Fitting a nanobody to a DUF2188 domain-containing protein

A surface that mixes acidic side chains, hydrophobic rings and an exposed strand asks several things of a binder at once. The carboxylates need water or polar partners, the rings need close packing, and the strand needs a backbone aligned with it. Such a site on a DUF2188 domain-containing protein from Rhizobiaceae was the target for this series of nanobody variants. All structures and changes in binding were computed, and none was checked by experiment.

Target sequence: MQTQECLQLHFDVRSGRALLTYGDREYLLPEVYSTKEKAQTAAQHFAWEELGWKHRALDIRGASDVPVWLR

Starting nanobody: EVQLVESGGGLVQPGGSLRLSCAASGFSFEYYRMSWVRQAPGKGLEWVATITSDGGTTDYVDSVQGRFTISRDNAKKSLYLQMNSLRAEDTAVYYCARVAAILINTGRWVAKRGQGTLVTVSS

Modelled complex:
């Protein structure tokens, strides 16, 4: 996958807030997440449902397979 | 496709109660915080209540605190608003809303809402 199309998740353990970057767009996810794993799951569902990953002709069968890179 | 369908609105006298429902489909409901927002005639949208994805934390606008209760049933993919002690100023179209993210570059919300259900509180 090209780096410009990578989903990167920045999780702030102090605040529990999560920032998802995708290309030149930065999305602040709406919850305070207790763990980075919960934030990652939320980012996967967001990308699947709102960023078009559901419609890609890739080997991605559901939201849980969406490649989100924790940073 | 994300769909949110509100129901349960109607005409009620002051002091009465209504229970609003929202049926969600087309997304993994259990992973999203949900909200109720309302729009009174001739006014803008007002946030009313919010509930976390697991139901563990709720919050309300001051004007409804103690009178309204937000709840959810993740197994049924449904969101609810119990409205007690209704007042004329609660008259509005009530919308079920999913806020998925805020796009930082513009400050705009990535959100979906339904068509709304009308609540009229009048004698």
């Amino acid at each position: 996958m090209q780096t410009q199309e990578c989903l990167q998740l920045h999780f702030d353990v102090r605040s529990g807030r999560a920032l998802l970057t995708y290309g030149d767009r930065e999305y602040l996810l709406p919850e305070v997440y207790s763990t980075k794993e919960k934030a990652q799951t939320a980012a996967q569902h967001f990308a699947w449902e709102e960023l078009g990953w559901k419609h890609r002709a890739l080997d991605i069968r559901g939201a849980s397979d969406v490649p989100v890179w924790l940073r | 496709e994300v769909q949110l369908v509100e129901s349960g609105g109607g005409l009620v006298q002051p002091g009465g109660s209504l229970r609003l429902s929202c049926a969600a489909s087309g997304f993994s409901f259990e992973y999203y915080r949900m909200s109720w927002v309302r729009q009174a005639p001739g006014k803008g949208l007002e946030w009313v209540a919010t509930i976390t994805s697991d139901g563990g934390t709720t919050d309300y606008v001051d004007s409804v605190q103690g009178r309204f209760t937000i709840s959810r049933d993740n197994a049924k993919k449904s969101l609810y608003l119990q409205m007690n002690s209704l007042r004329a100023e609660d008259t509005a179209v009530y919308y079920c809303a999913r806020v998925a993210a805020i796009l930082i570059n513009t400050g705009r919300w990535v959100a979906k809402r339904g068509q709304g259900t009308l609540v009229t509180v009048s004698s």

Residues are numbered sequentially along each chain, without an antibody numbering scheme. In the starting model, the nanobody's CDR3 loop paired with the backbone of target Glu26 and Leu28 and lay against target Tyr27 and Phe46. CDR1 reached the target helix bearing His45 and Glu49, and joined CDR2 at the target loop containing Pro30 and Glu31. Each mutant was compared with its parent, the best design up to that point, and its substitutions were kept only if it became the new parent.

The first mutant combined Arg33His in CDR1 with Ser53Arg in CDR2, and computed binding fell sharply. Arg33 had hydrogen-bonded to the backbone of target Pro30 and rested against target Glu31, to which Ser53 was hydrogen-bonded. The mutant could not be placed reliably on the target, and the loss could not be assigned to either substitution alone.

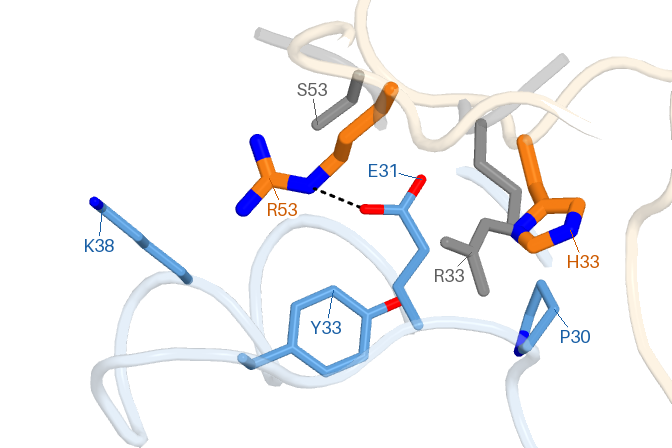
Arg33His and Ser53Arg near target Pro30 and Glu31, with old side chains in gray, new ones in orange and target residues in blue. Here and below, any dashes link polar atoms that lie close in one sampled model; the description keeps to bonds found in a majority of the models.

Thr52Tyr in CDR2 left computed binding about the same. Threonine had only grazed target Glu31, whereas the tyrosine packed against it. Covering more of this glutamate apparently offered little by itself.

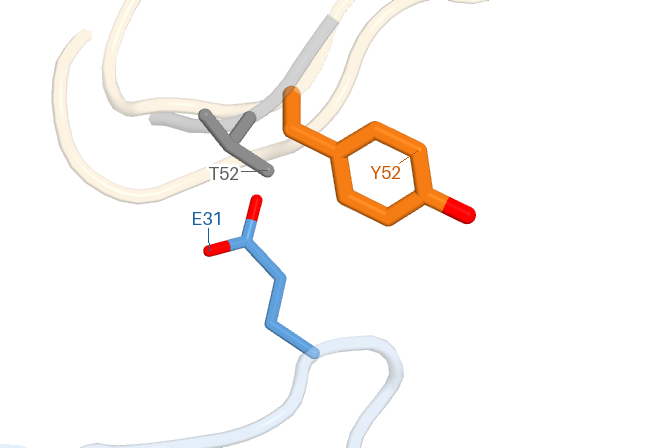
Thr52Tyr beside target Glu31.

Pairing Thr52Ser with Ala100Ser in CDR3 had a neutral predicted effect. Position 52 remained at the fringe of target Glu31. Ser100 kept alanine's contact with target Phe46 and added a hydrogen bond to target Glu50, but nanobody Ser28 lost its hold on target His45. Gains and losses may have cancelled.

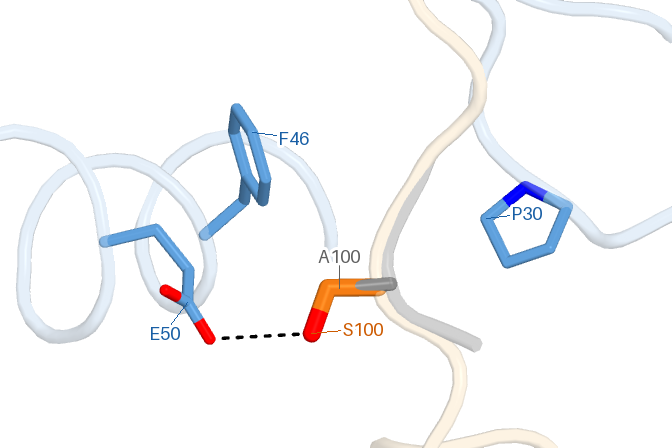
Ala100Ser with target Pro30, Phe46 and Glu50.

With Val99Gly and Ile102Leu, both in CDR3, computed binding went far down. Val99 had scarcely reached target Pro30, while Ile102 had paired with the backbone of target Leu28. No dependable model of the complex emerged. Glycine's flexibility and the loss of two beta-branched residues, which favor extended backbones, may have unsettled the loop.

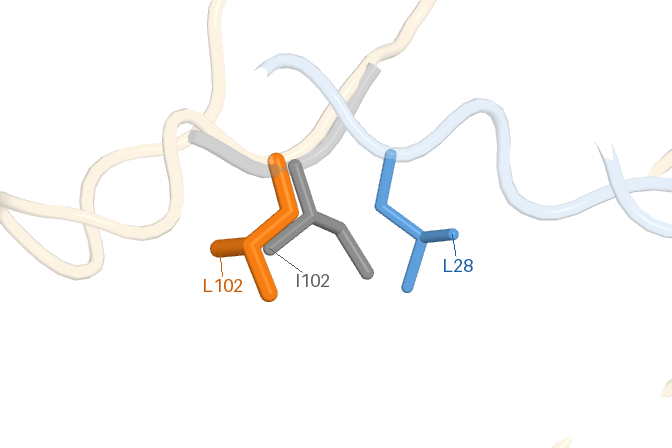
Ile102Leu beside target Leu28.

The predicted effect of Ala101Met in CDR3 was strongly negative. The alanine methyl had sat against target Tyr27 and Phe46, and with methionine there was no convincing bound arrangement. The space by these rings was probably too small for the longer chain.

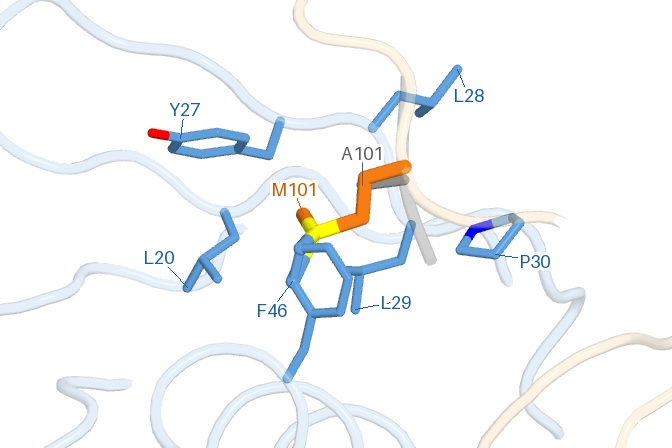
Ala101Met among target residues including Tyr27, Leu29 and Phe46.

Gly26Pro and Arg33Leu, made together in CDR1, sent computed binding far up. Leu33 gave up arginine's hydrogen bond to the target backbone and packed against both Pro30 and Glu31 of the target. Gly26 had brushed target Lys54, whereas Pro26 made no lasting contact. Leucine may have suited the target's nonpolar proline ring, and Pro26 may have stiffened CDR1, but their contributions were not separated. This mutant became the parent.

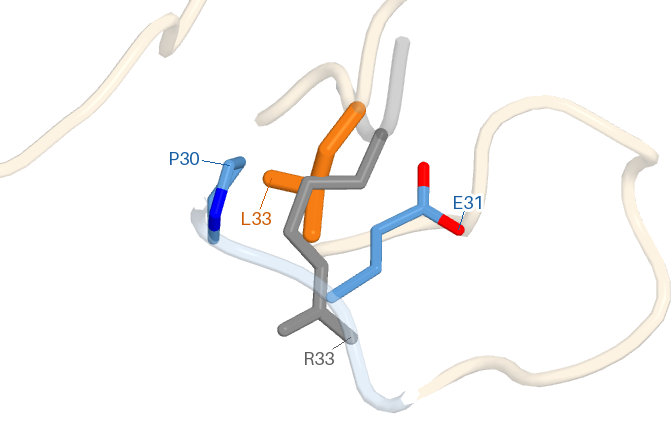
Arg33Leu with target Pro30 and Glu31.

Computed binding dropped steeply with Ser53Phe. The backbone hydrogen bond to target Glu31 survived, but the bond from the serine hydroxyl gave way to ring packing. A carboxylate seemed to need a small polar partner here, a reading also consistent with the earlier mutant containing Ser53Arg.

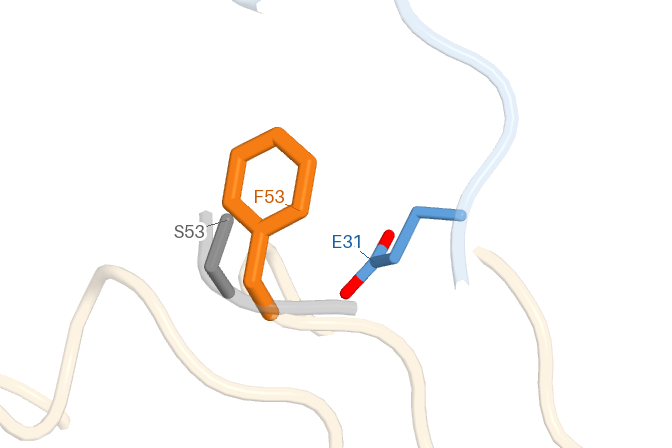
Ser53Phe beside target Glu31.

Tyr31Ser in CDR1 made no appreciable difference to computed binding. Tyrosine had lain against target Thr41 and His45, and serine kept neither contact. That packing at the edge of the site appeared to be dispensable.

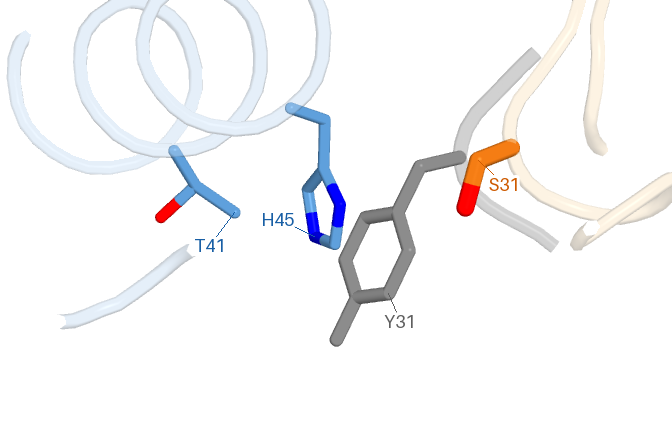
Tyr31Ser with target Thr41 and His45.

For Phe27Asn, also in CDR1, the predicted effect was neutral. Both side chains only skimmed target Glu49. Nearby adjustments, including a hydrogen bond from nanobody Tyr32 to target Glu50, brought no net benefit.

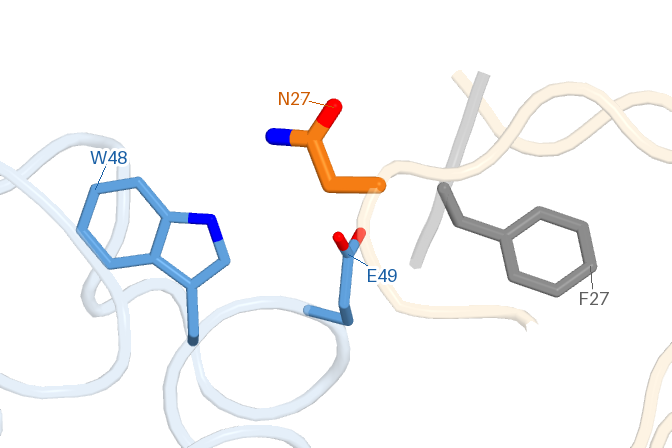
Phe27Asn near target Trp48 and Glu49.

Val110Phe in CDR3 lowered computed binding. Phenylalanine touched the same target residues as valine, namely Tyr27, Phe46 and Glu50, but nanobody Ala100, Ala101 and Ile102 each lost some packing. The larger ring may have propped the rest of the loop away from the surface.

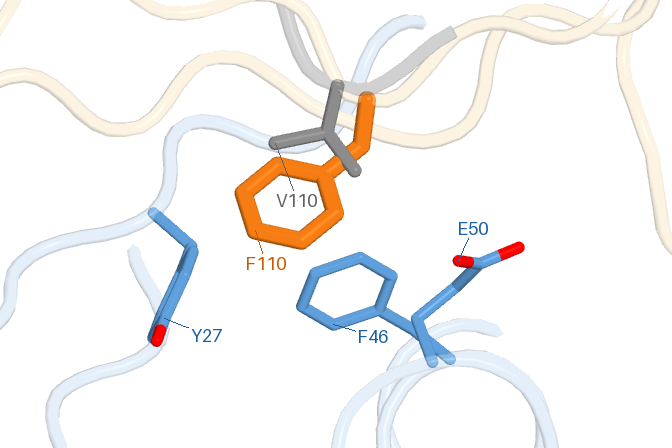
Val110Phe with target Tyr27, Phe46 and Glu50.

Arg98Glu, at the base of CDR3, had a large negative predicted effect. Arginine had formed a salt bridge with target Glu50, and the mutant had no trustworthy position on the target. Reversing the charge presumably turned attraction to the acidic helix into repulsion.

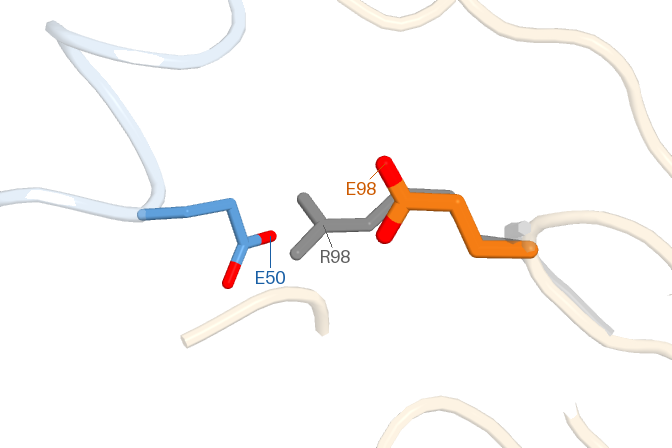
Arg98Glu laid onto the parent's pose, beside target Glu50.

Computed binding went up with Leu103Asp in CDR3. Leucine had packed against target Arg25 and Tyr27, and aspartate retained only the tyrosine contact. A negative charge near target Arg25 may have been favorable, but no salt bridge appeared, so the contacts did not fully explain the gain. Leu103Asp was carried forward in the new parent.

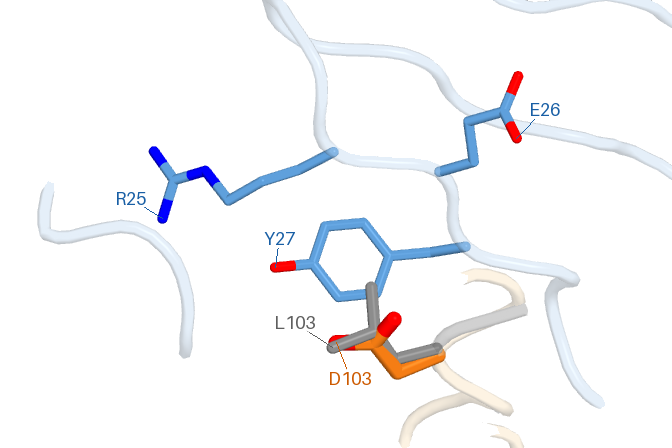
Leu103Asp with target Arg25, Glu26 and Tyr27.

When Leu33Phe was combined with Ala100Tyr, computed binding held steady. Phe33 covered target Pro30 and Glu31 as leucine had. Tyr100 kept the contacts with target Phe46 and Glu50 and hydrogen-bonded to target Glu49, while the salt bridge from nanobody Arg98 moved from Glu50 to Glu49. The interface seemed to accommodate the rings by exchanging partners.

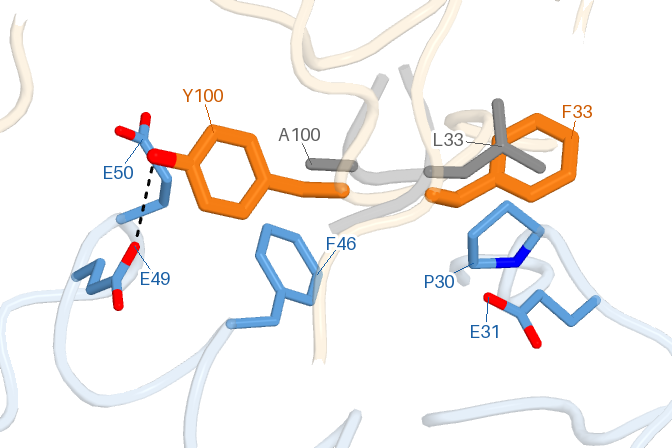
Ala100Tyr and Leu33Phe with target Pro30, Glu31, Phe46, Glu49 and Glu50.

The predicted effect of Tyr32Arg in CDR1 with Ile104Lys in CDR3 was negative. Arg32 traded a hydrogen bond to the backbone of target His45 for salt bridges with target Glu49 and Glu50. Lys104 preserved isoleucine's contacts with target Glu26 and Leu28, while nanobody Val110 lost contact with target Phe46. The salt bridges may not have repaid the lost packing and the cost of stripping water from charges, though either substitution could have been responsible.

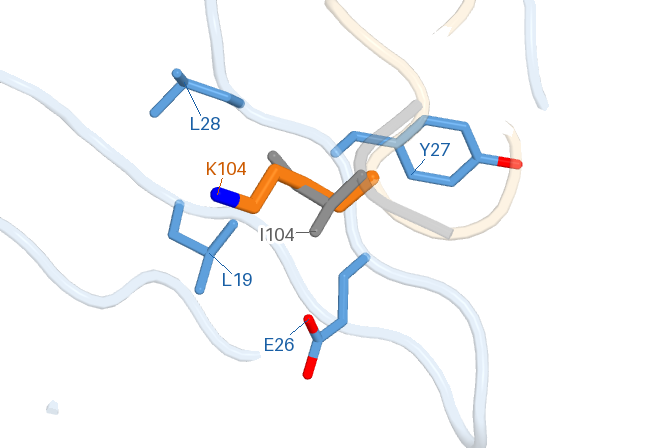
Ile104Lys with target Leu19, Glu26, Tyr27 and Leu28.

Ala100Lys brought computed binding far down. Like alanine, lysine touched target Phe46 and Glu50, and it added a salt bridge to the latter. Nanobody Val110, however, lost contact with both residues, suggesting that the charge pair came at the expense of neighboring packing.

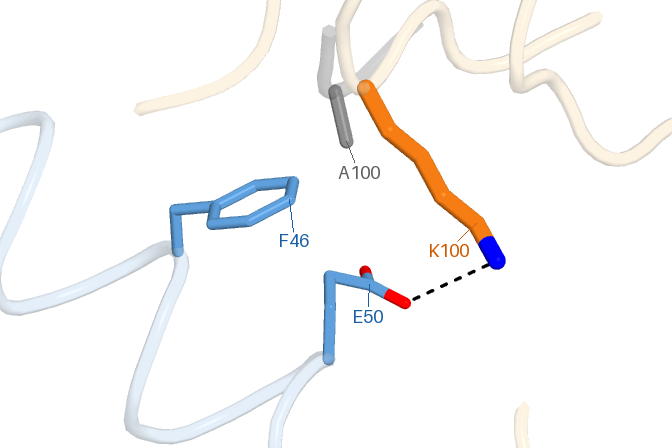
Ala100Lys with target Phe46 and Glu50.

With Ala100Val, the predicted effect was strongly negative. Valine met the same target residues as alanine, and the contacts offered no clear explanation. Size alone was an unlikely cause, since tyrosine had been tolerated alongside Leu33Phe. Branching close to the backbone may have been the difficulty.

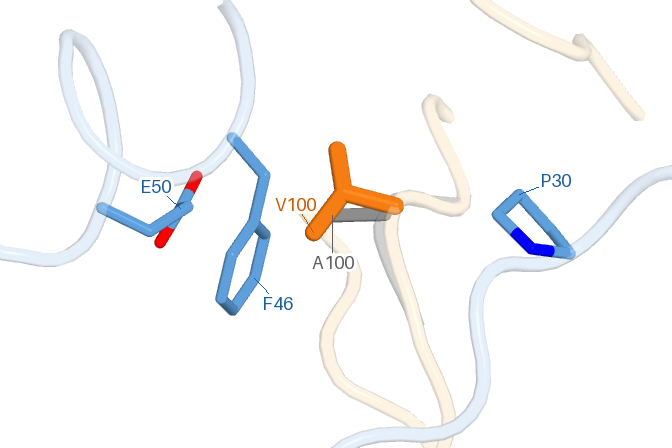
Ala100Val with target Pro30, Phe46 and Glu50.

Ile102Tyr raised computed binding. Tyrosine kept the backbone pairing with target Leu28 but lost isoleucine's packing against it. Farther along CDR3, nanobody Asn105 regained a hydrogen bond to the backbone of target Glu26 and lost one to that of target Asp24. Because the ring gained no contact of its own, any benefit may have come indirectly, from how the loop sat on the strand. This mutant became the parent.

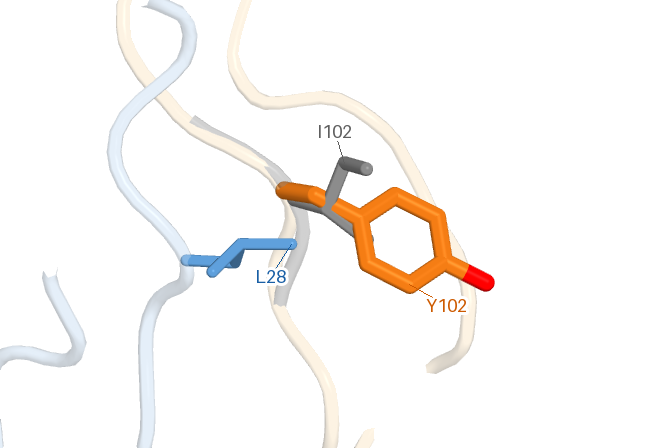
Ile102Tyr beside target Leu28.

Val99Ile together with Val110Leu left computed binding essentially unchanged. Position 99 still hardly reached target Pro30. Leu110 retained target Tyr27 and Phe46 while letting go of Glu50, so a modestly larger aliphatic side chain appeared acceptable there.

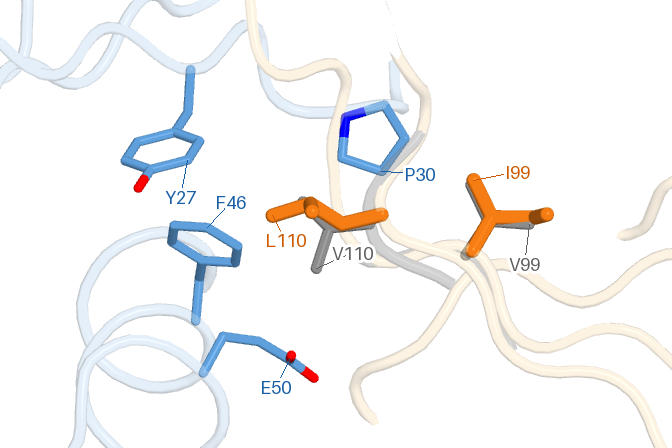
Val110Leu and Val99Ile with target Tyr27, Pro30, Phe46 and Glu50.

The best design of the series carried Gly26Pro, Arg33Leu, Ile102Tyr and Leu103Asp. Its computed binding was far above that of the starting nanobody, and its interface was predicted with confidence.

Final nanobody: EVQLVESGGGLVQPGGSLRLSCAASPFSFEYYLMSWVRQAPGKGLEWVATITSDGGTTDYVDSVQGRFTISRDNAKKSLYLQMNSLRAEDTAVYYCARVAAYDINTGRWVAKRGQGTLVTVSS

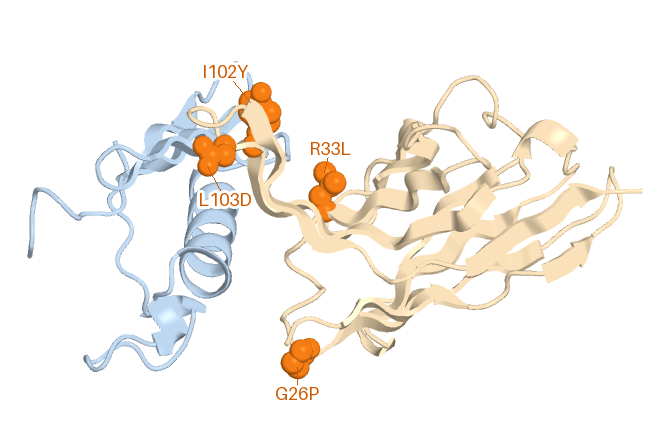
The final complex, with the target in pale blue, the nanobody in pale orange and side chains that differ from the start as orange spheres.

For this target, the predictions favored a CDR3 whose backbone at positions 102 and 104 paired with the target strand, with tyrosine at 102 and aspartate at 103. Against target Tyr27 and Phe46, they favored compact nonpolar residues: alanine at 100 and 101, and valine at 110. Serine or tyrosine at 100 and leucine at 110 were tolerated in double mutants, without gain. The target's glutamates were best served by Arg98 at the helix and Ser53 at the loop, with a hydrophobic residue at 33, tested in the company of Pro26, covering target Pro30. Nanobody positions 27, 31 and 52 were comparatively permissive.

The predictions argued against a negative charge at 98, bulky residues at 53 and 101, phenylalanine at 110, and lysine or valine at 100. They also gave no support to adding positive charge merely because the site was acidic, since both mutants that formed salt bridges through a newly introduced basic residue lost packing on target Phe46 and fell in computed binding.